A minibinder against a mycobacterial OmpR/PhoB-type domain

The surface covered by the binder was the exposed side of a helix, together with nearby loop and strand residues, on an OmpR/PhoB-type domain-containing protein from Mycobacteriaceae. It presented a leucine among polar and charged side chains. The binder was a helical miniprotein of 75 residues.

Target sequence: MDRVYTSYMGIAVYAAGHRIEIEEDRVLVDGIVRPVSPAGLAALRVLAHRPGNVVDRETLLRALPGRGNNMHAVESAVLRLRAALGDSQIVATVIKRGYRLAVDREQGVA

Starting binder sequence: MTEIERIALEASEQFYEEQKAKRAKGDYTRPSNGEAIGKYLKDNGLDTNDFSDEELEEVFDLFGEYIKELLKQRQ

Modelled complex:
Amino acid sequence: MDRVYTSYMGIAVYAAGHRIEIEEDRVLVDGIVRPVSPAGLAALRVLAHRPGNVVDRETLLRALPGRGNNMHAVESAVLRLRAALGDSQIVATVIKRGYRLAVDREQGVA
Amino acid sequence: MTEIERIALEASEQFYEEQKAKRAKGDYTRPSNGEAIGKYLKDNGLDTNDFSDEELEEVFDLFGEYIKELLKQRQ
């Protein structure tokens, strides 16, 4: 009983006016647990590694669980992730480049 | 036509009409195909979990084809 089990530290990101908490096995948006799949969580973690930076499709594909065996594996995972998060604007597509978290601009954001 | 074909067609038509209306107001911004498809599914109460990965791939493929067709018809 003397082991420390609290070493996991969640990541919190502000994007599209939401506070997004990424924990080891769940995601919260504005304090509400969201039904993000294992594939969605993997994609979200990659996007949150450097919030706001564009992550290309190949990088996201390598992070997805299983075999990305169809032409739209990343697009489908992002579509499902957007739906699970409850606001499609949280994950922005950068046409022909990839995807990024839509981190809030510094302008007195509350 | 299949249900997947209908979904892709209707999503593409919704996207086309929304972009047309936006351009008429001087709004030049464009959502991605995935954002457009996602909006259509949400607007129609369709749950992404009810689709297989293969079905979603077909929706993405057909959506792209139908957008090309809509653009040709309006030129």

In the starting complex, binder I37, L41 and T48 gathered around target L79. Binder F60 lay across target H72, E75, S76 and L79, while binder L56 met target S76 and R80. That arginine also formed a salt bridge with binder D53 and hydrogen bonds with the binder backbone at T48 and F51. At one edge, binder E57 rested against target N70 and H72, and binder D61 hydrogen-bonded to the same histidine. Elsewhere, binder E35 paired with target R82, and binder S32 touched target T93.

All structures and outcomes were computed rather than measured, each effect coming from a comparison of predicted interfaces. Every mutant carried changes to the binder alone and was made from, and judged against, the best design so far, here called the incumbent.

With D53->S and E57->Q, predicted affinity was far lower. The mutant could not be placed reliably on the target, so its contacts were unknown. Both changes removed a negative charge, and losing the salt bridge to target R80 was a plausible cause, although its effect could not be separated from that of the change beside target N70 and H72.

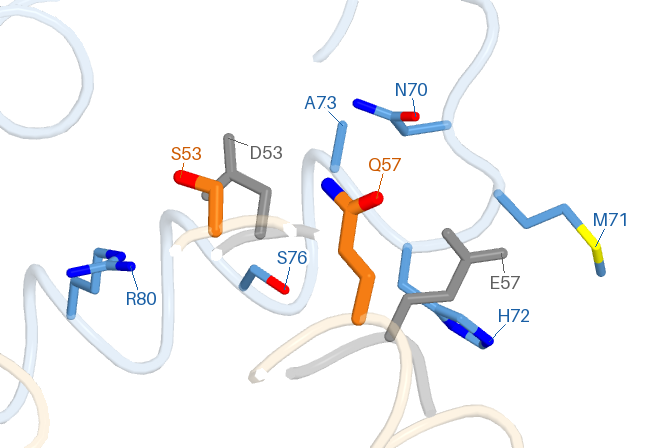
D53->S and E57->Q near target N70, H72 and R80, with old side chains in gray, new ones in orange and target residues in blue. Throughout, dashed lines are the polar contacts of just the one model drawn; the text follows the consensus of the predictions, so the two can differ.

The mutant carrying N49->R and F60->Y ranked far lower and had no dependable binding geometry. Binder N49 had only grazed target R80, but an arginine there might have repelled it. Tyrosine added a hydroxyl to a ring already fitted against the target helix. Either change could have been responsible.

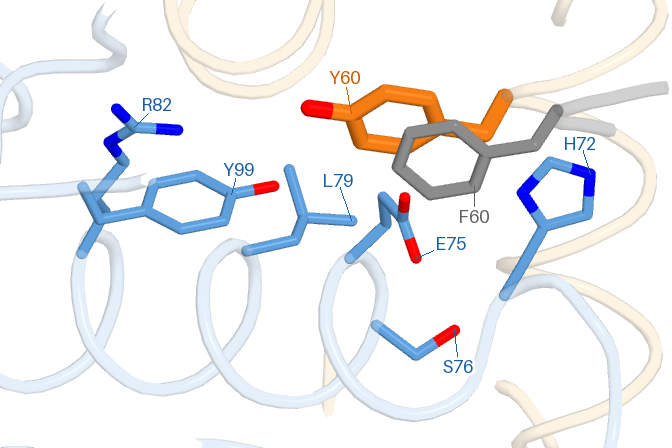
F60->Y beside target H72, E75, S76 and L79.

When D53->M was paired with L56->Y, computed binding went down sharply, and the binder's position became uncertain. Methionine could not replace the aspartate's salt bridge to target R80, and tyrosine may have been too bulky for the space that leucine had filled against target S76 and R80.

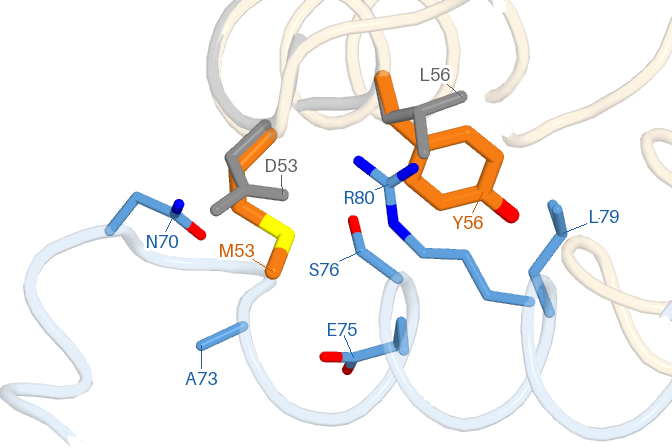
D53->M and L56->Y, overlaid on the incumbent's pose, near target S76, L79 and R80.

Combining I37->T with F51->I gave a much lower predicted affinity and no trustworthy model of the complex. Threonine offered less nonpolar surface than the isoleucine that had touched target L79. Binder F51 had bonded to target R80 through its backbone, which isoleucine could do in principle, but a branched side chain might have reshaped the loop.

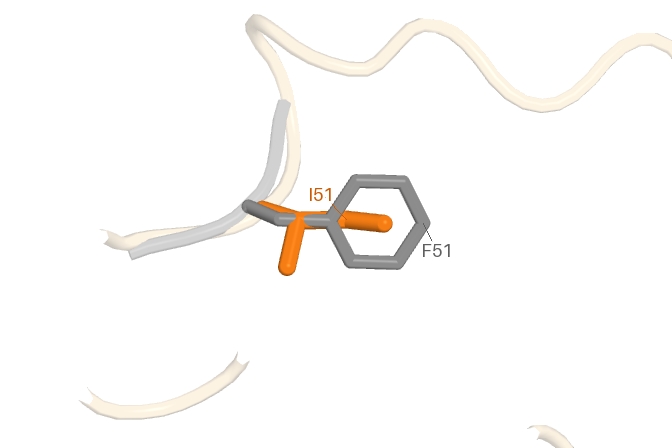
F51->I, with no target residue close enough to be drawn.

The changes E35->F and D53->N left the ranking about the same, and the starting design remained the incumbent. Binder F35 lay against target R82 and S88 where glutamate had made a salt bridge, and binder N53 held target R80 by a hydrogen bond. Both ion pairs could apparently give way to neutral contacts, although a gain at one position may have hidden a loss at the other.

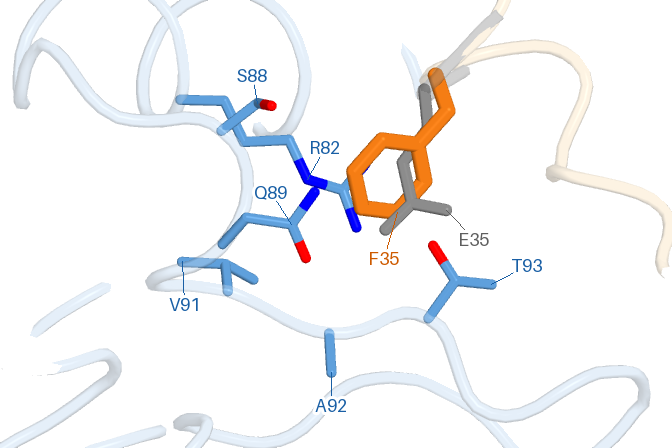
E35->F near target R82, S88 and T93.

On its own, D61->S raised predicted affinity, and this mutant became the incumbent. Aspartate had hydrogen-bonded to target H72, whereas serine scarcely reached it, so no added contact explained the gain. A carboxylate sheds water at a cost when it enters an interface, and here the hydrogen bond may not have repaid that cost.

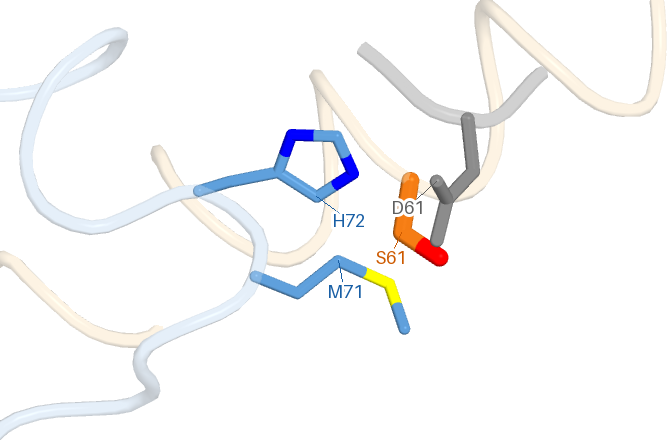
D61->S beside target M71 and H72.

Computed binding fell steeply with R30->P and D53->E. Binder position 30 made no lasting contact with the target before or after, though proline could have constrained its loop. Glutamate kept the charge at position 53 but lost the salt bridge, merely brushing target S76 and R80. Since asparagine had retained a bond to that arginine, the reach of the polar group seemed to matter more to this contact than its charge.

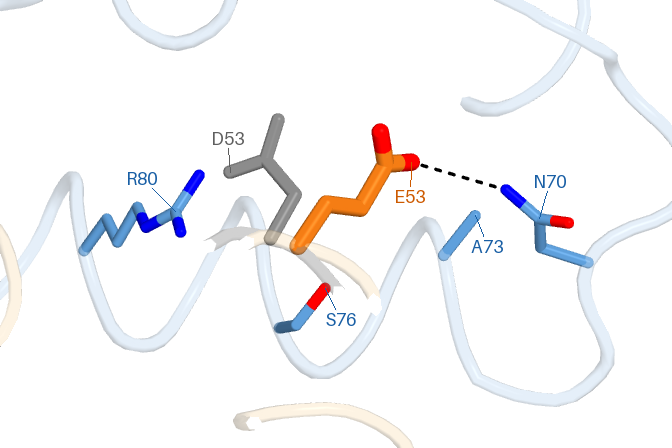
D53->E near target N70, A73, S76 and R80.

A mutant with I37->K and F60->Y ranked far below the incumbent and could not be positioned with confidence. Binder I37 was by then only in marginal contact with target L79, and lysine would have brought a charge near that leucine. The tyrosine again altered the ring lying on the target helix, leaving the cause ambiguous.

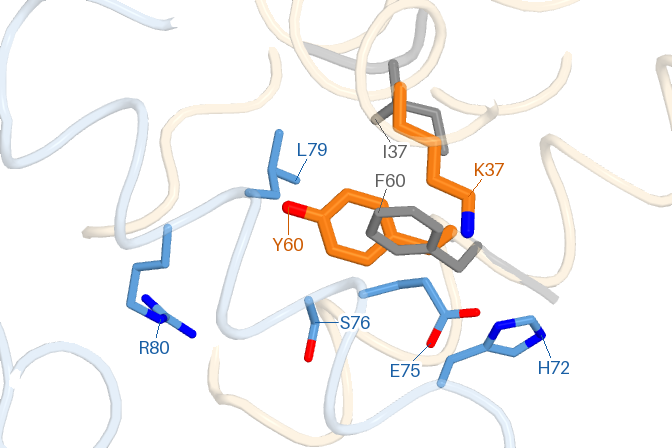
I37->K and F60->Y, overlaid on the incumbent's pose, near target H72, E75, S76 and L79.

The single change F60->K sent predicted affinity far lower, with no reliable arrangement of the two chains. Lysine might in principle have paired with target E75, but a flexible, charged chain was probably a poor substitute for the flat ring that had stretched from target H72 to L79.

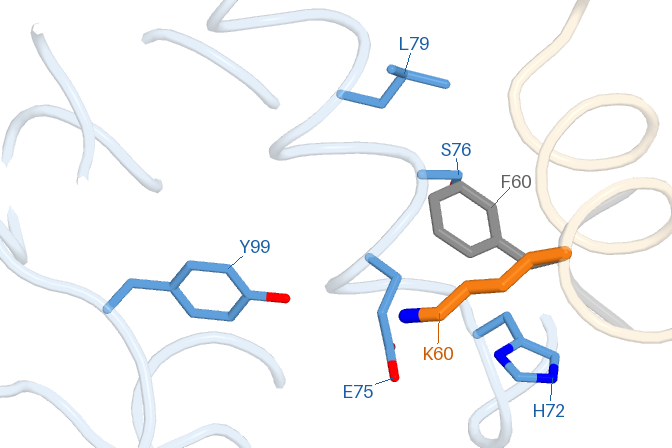
F60->K, overlaid on the incumbent's pose, beside target H72, E75, L79 and Y99.

After F60->N, computed binding also went down heavily, and new contacts could not be assigned. Asparagine is neutral, so an unwelcome charge could not be the whole explanation at this position. The loss of a broad nonpolar face against the target helix fitted both single changes.

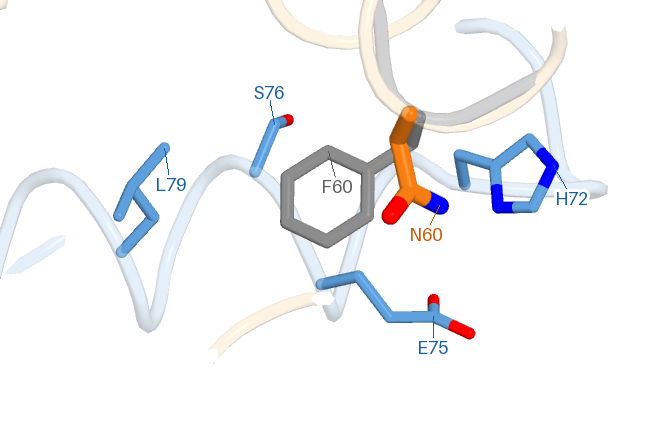
F60->N, overlaid on the incumbent's pose, beside target H72, E75, S76 and L79.

The pair F15->L and F51->Y ranked higher, and both changes joined S61 in the incumbent. Binder position 15, in the first helix, had no persistent target contact in either form, and binder Y51 kept the backbone hydrogen bond to target R80. The contacts did not account for the gain, which may have come from packing within the binder.

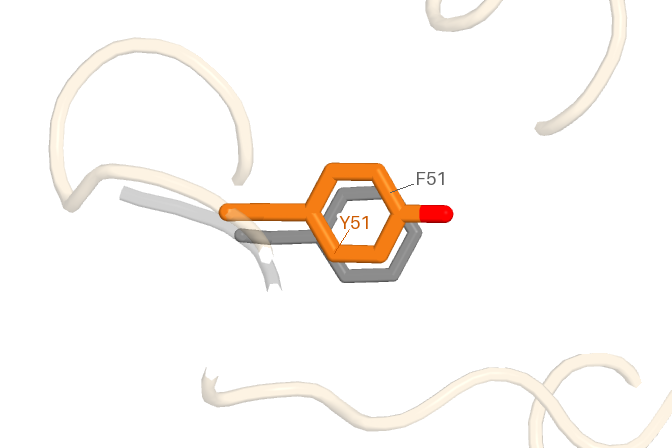
F51->Y, with no target residue near enough to be shown.

Predicted affinity was much lower for G34->Q with L41->I. Binder position 41 stayed at the fringe of target L79. Where glycine had only skimmed target L79 and R82, glutamine pressed against the leucine and hydrogen-bonded to target R82 and Y99. However, binder S32 lost its hydrogen bond and packing with target T93, and binder E35 lost its salt bridge to target R82. The new side chain may have made its contacts by displacing more valuable ones.

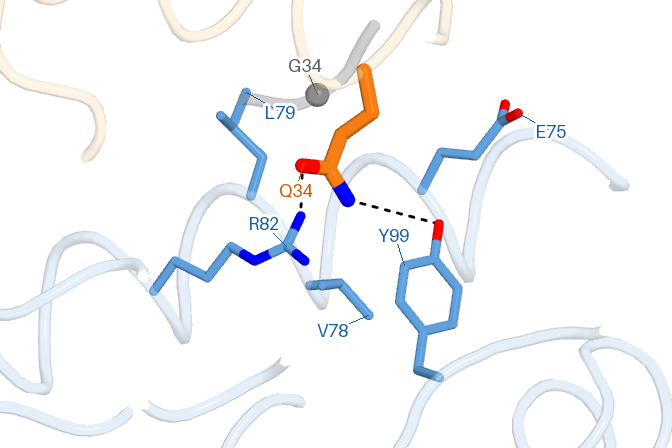
G34->Q among target L79, R82 and Y99.

Introducing D43->E and K68->E made no appreciable difference to computed binding, and neither was kept. These binder positions did not engage the target steadily before or after, which probably explained why even a charge reversal was tolerated.

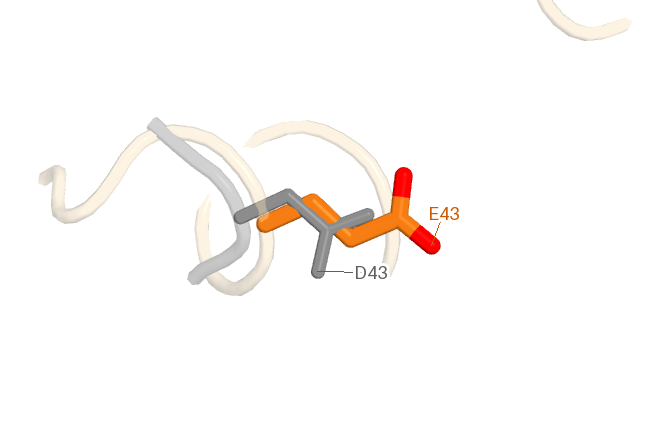
D43->E, with no target residue within drawing range.

Made alone, F60->Y ranked far lower. The ring still lay against target H72, E75 and L79, and the tyrosine gained a hydrogen bond to the backbone of E75, but contact with target S76 disappeared. Accommodating the hydroxyl probably shifted the ring from its seat. This change could therefore have sufficed to lower the earlier double mutants that contained it, though their other changes were not thereby shown to be harmless.

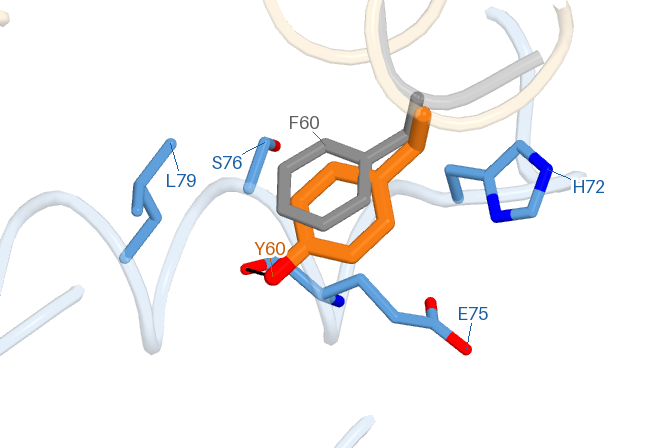
F60->Y against target H72, E75, S76 and L79.

With G38->L and T48->V, computed binding went down. Glycine had hardly touched target L79, whereas leucine reached target L79, R82 and A83. Valine preserved the threonine's contact with target L79 and its backbone bond to target R80, and added packing on R80 and A83. The extra contact did not explain the decline, though the added bulk may have strained the fit.

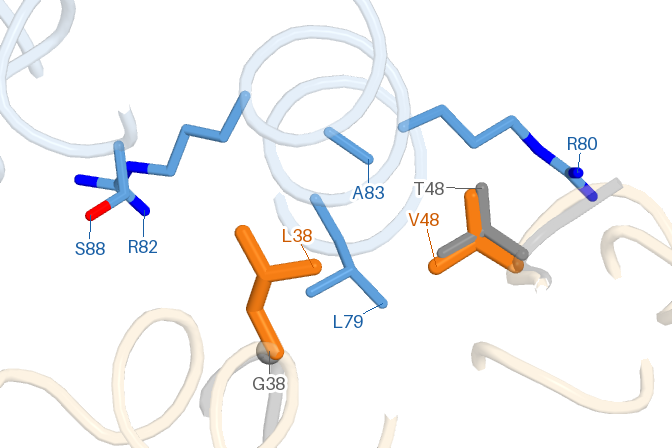
G38->L and T48->V near target L79, R80, R82 and A83.

For L41->F together with S61->A, predicted affinity was higher, and both changes passed into the incumbent. Binder L41 had lightly touched target L79, while F41 made no steady target contact. Alanine, like serine, only glanced off target H72. Phenylalanine may have filled out the binder's interior, and alanine may have steadied its third helix, but neither could be credited separately.

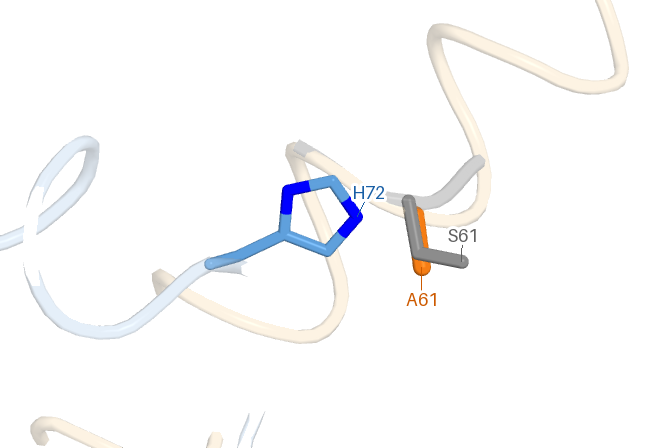
S61->A beside target H72.

The mutant bearing S52->E and E57->F ranked about level with the incumbent and was not retained. Binder S52 had made a backbone hydrogen bond to target R80, which dwindled to a faint contact with glutamate. Binder F57 covered target N70, H72 and A73, as E57 had, and extended to target S76. The effects may have cancelled, or both may have been small.

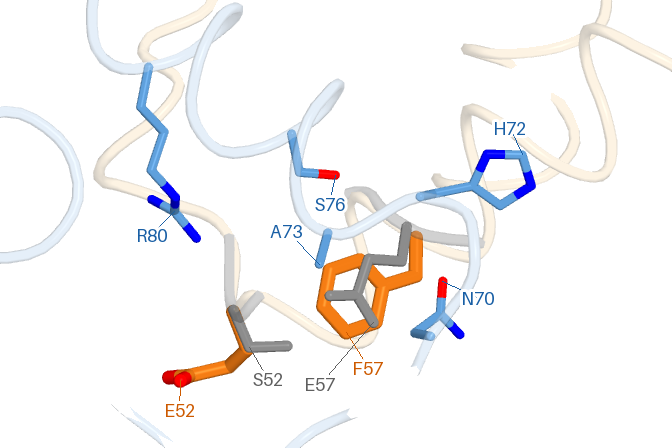
S52->E and E57->F near target N70, H72, A73, S76 and R80.

The best design of the series differed from the start by F15->L, L41->F, F51->Y and D61->A, the last by way of serine. It ranked far higher than the starting design, and its interface was predicted with confidence.

Final binder sequence: MTEIERIALEASEQLYEEQKAKRAKGDYTRPSNGEAIGKYFKDNGLDTNDYSDEELEEVFALFGEYIKELLKQRQ

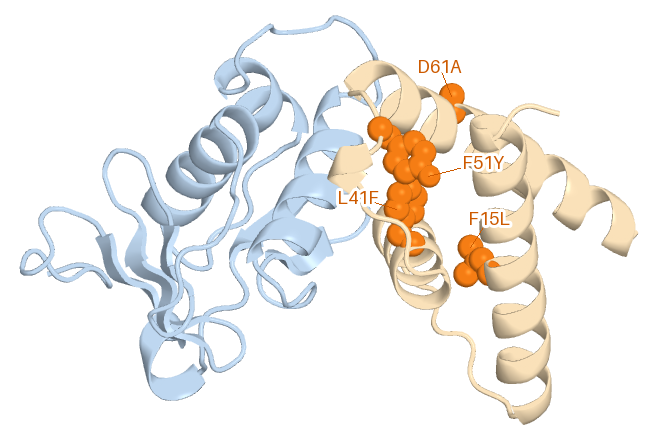
The whole final complex, with the target in pale blue, the binder in pale orange and the side chains that differ from the start as orange spheres.

The predictions most clearly favored phenylalanine at binder position 60, spread over target H72, E75, S76 and L79. Lysine, asparagine and even tyrosine each lowered computed binding greatly. The best design also surrounded target R80 with backbone hydrogen bonds from binder T48, Y51 and S52, a leucine at 56 and a short polar partner at 53. Aspartate served there and asparagine appeared tolerable, while serine, methionine and glutamate occurred only in double mutants that ranked far lower. Binder I37, T48 and L56 supplied nonpolar contact with target L79. At the edges, binder S32 met target T93, binder E35 met target R82, and binder E57 covered target N70, H72 and A73, with phenylalanine tolerated at 35 and 57 in the pairs tried.

Around those contacts, the predictions favored a small neutral residue at binder position 61, along with L15, F41 and Y51, whose individual contributions were unresolved. They disfavored the mutants that enlarged binder G34 or G38, each of which carried a second change. Predicted affinity was best served by preserving the fit on the target helix and avoiding added bulk or hydrogen bonds that disturbed it.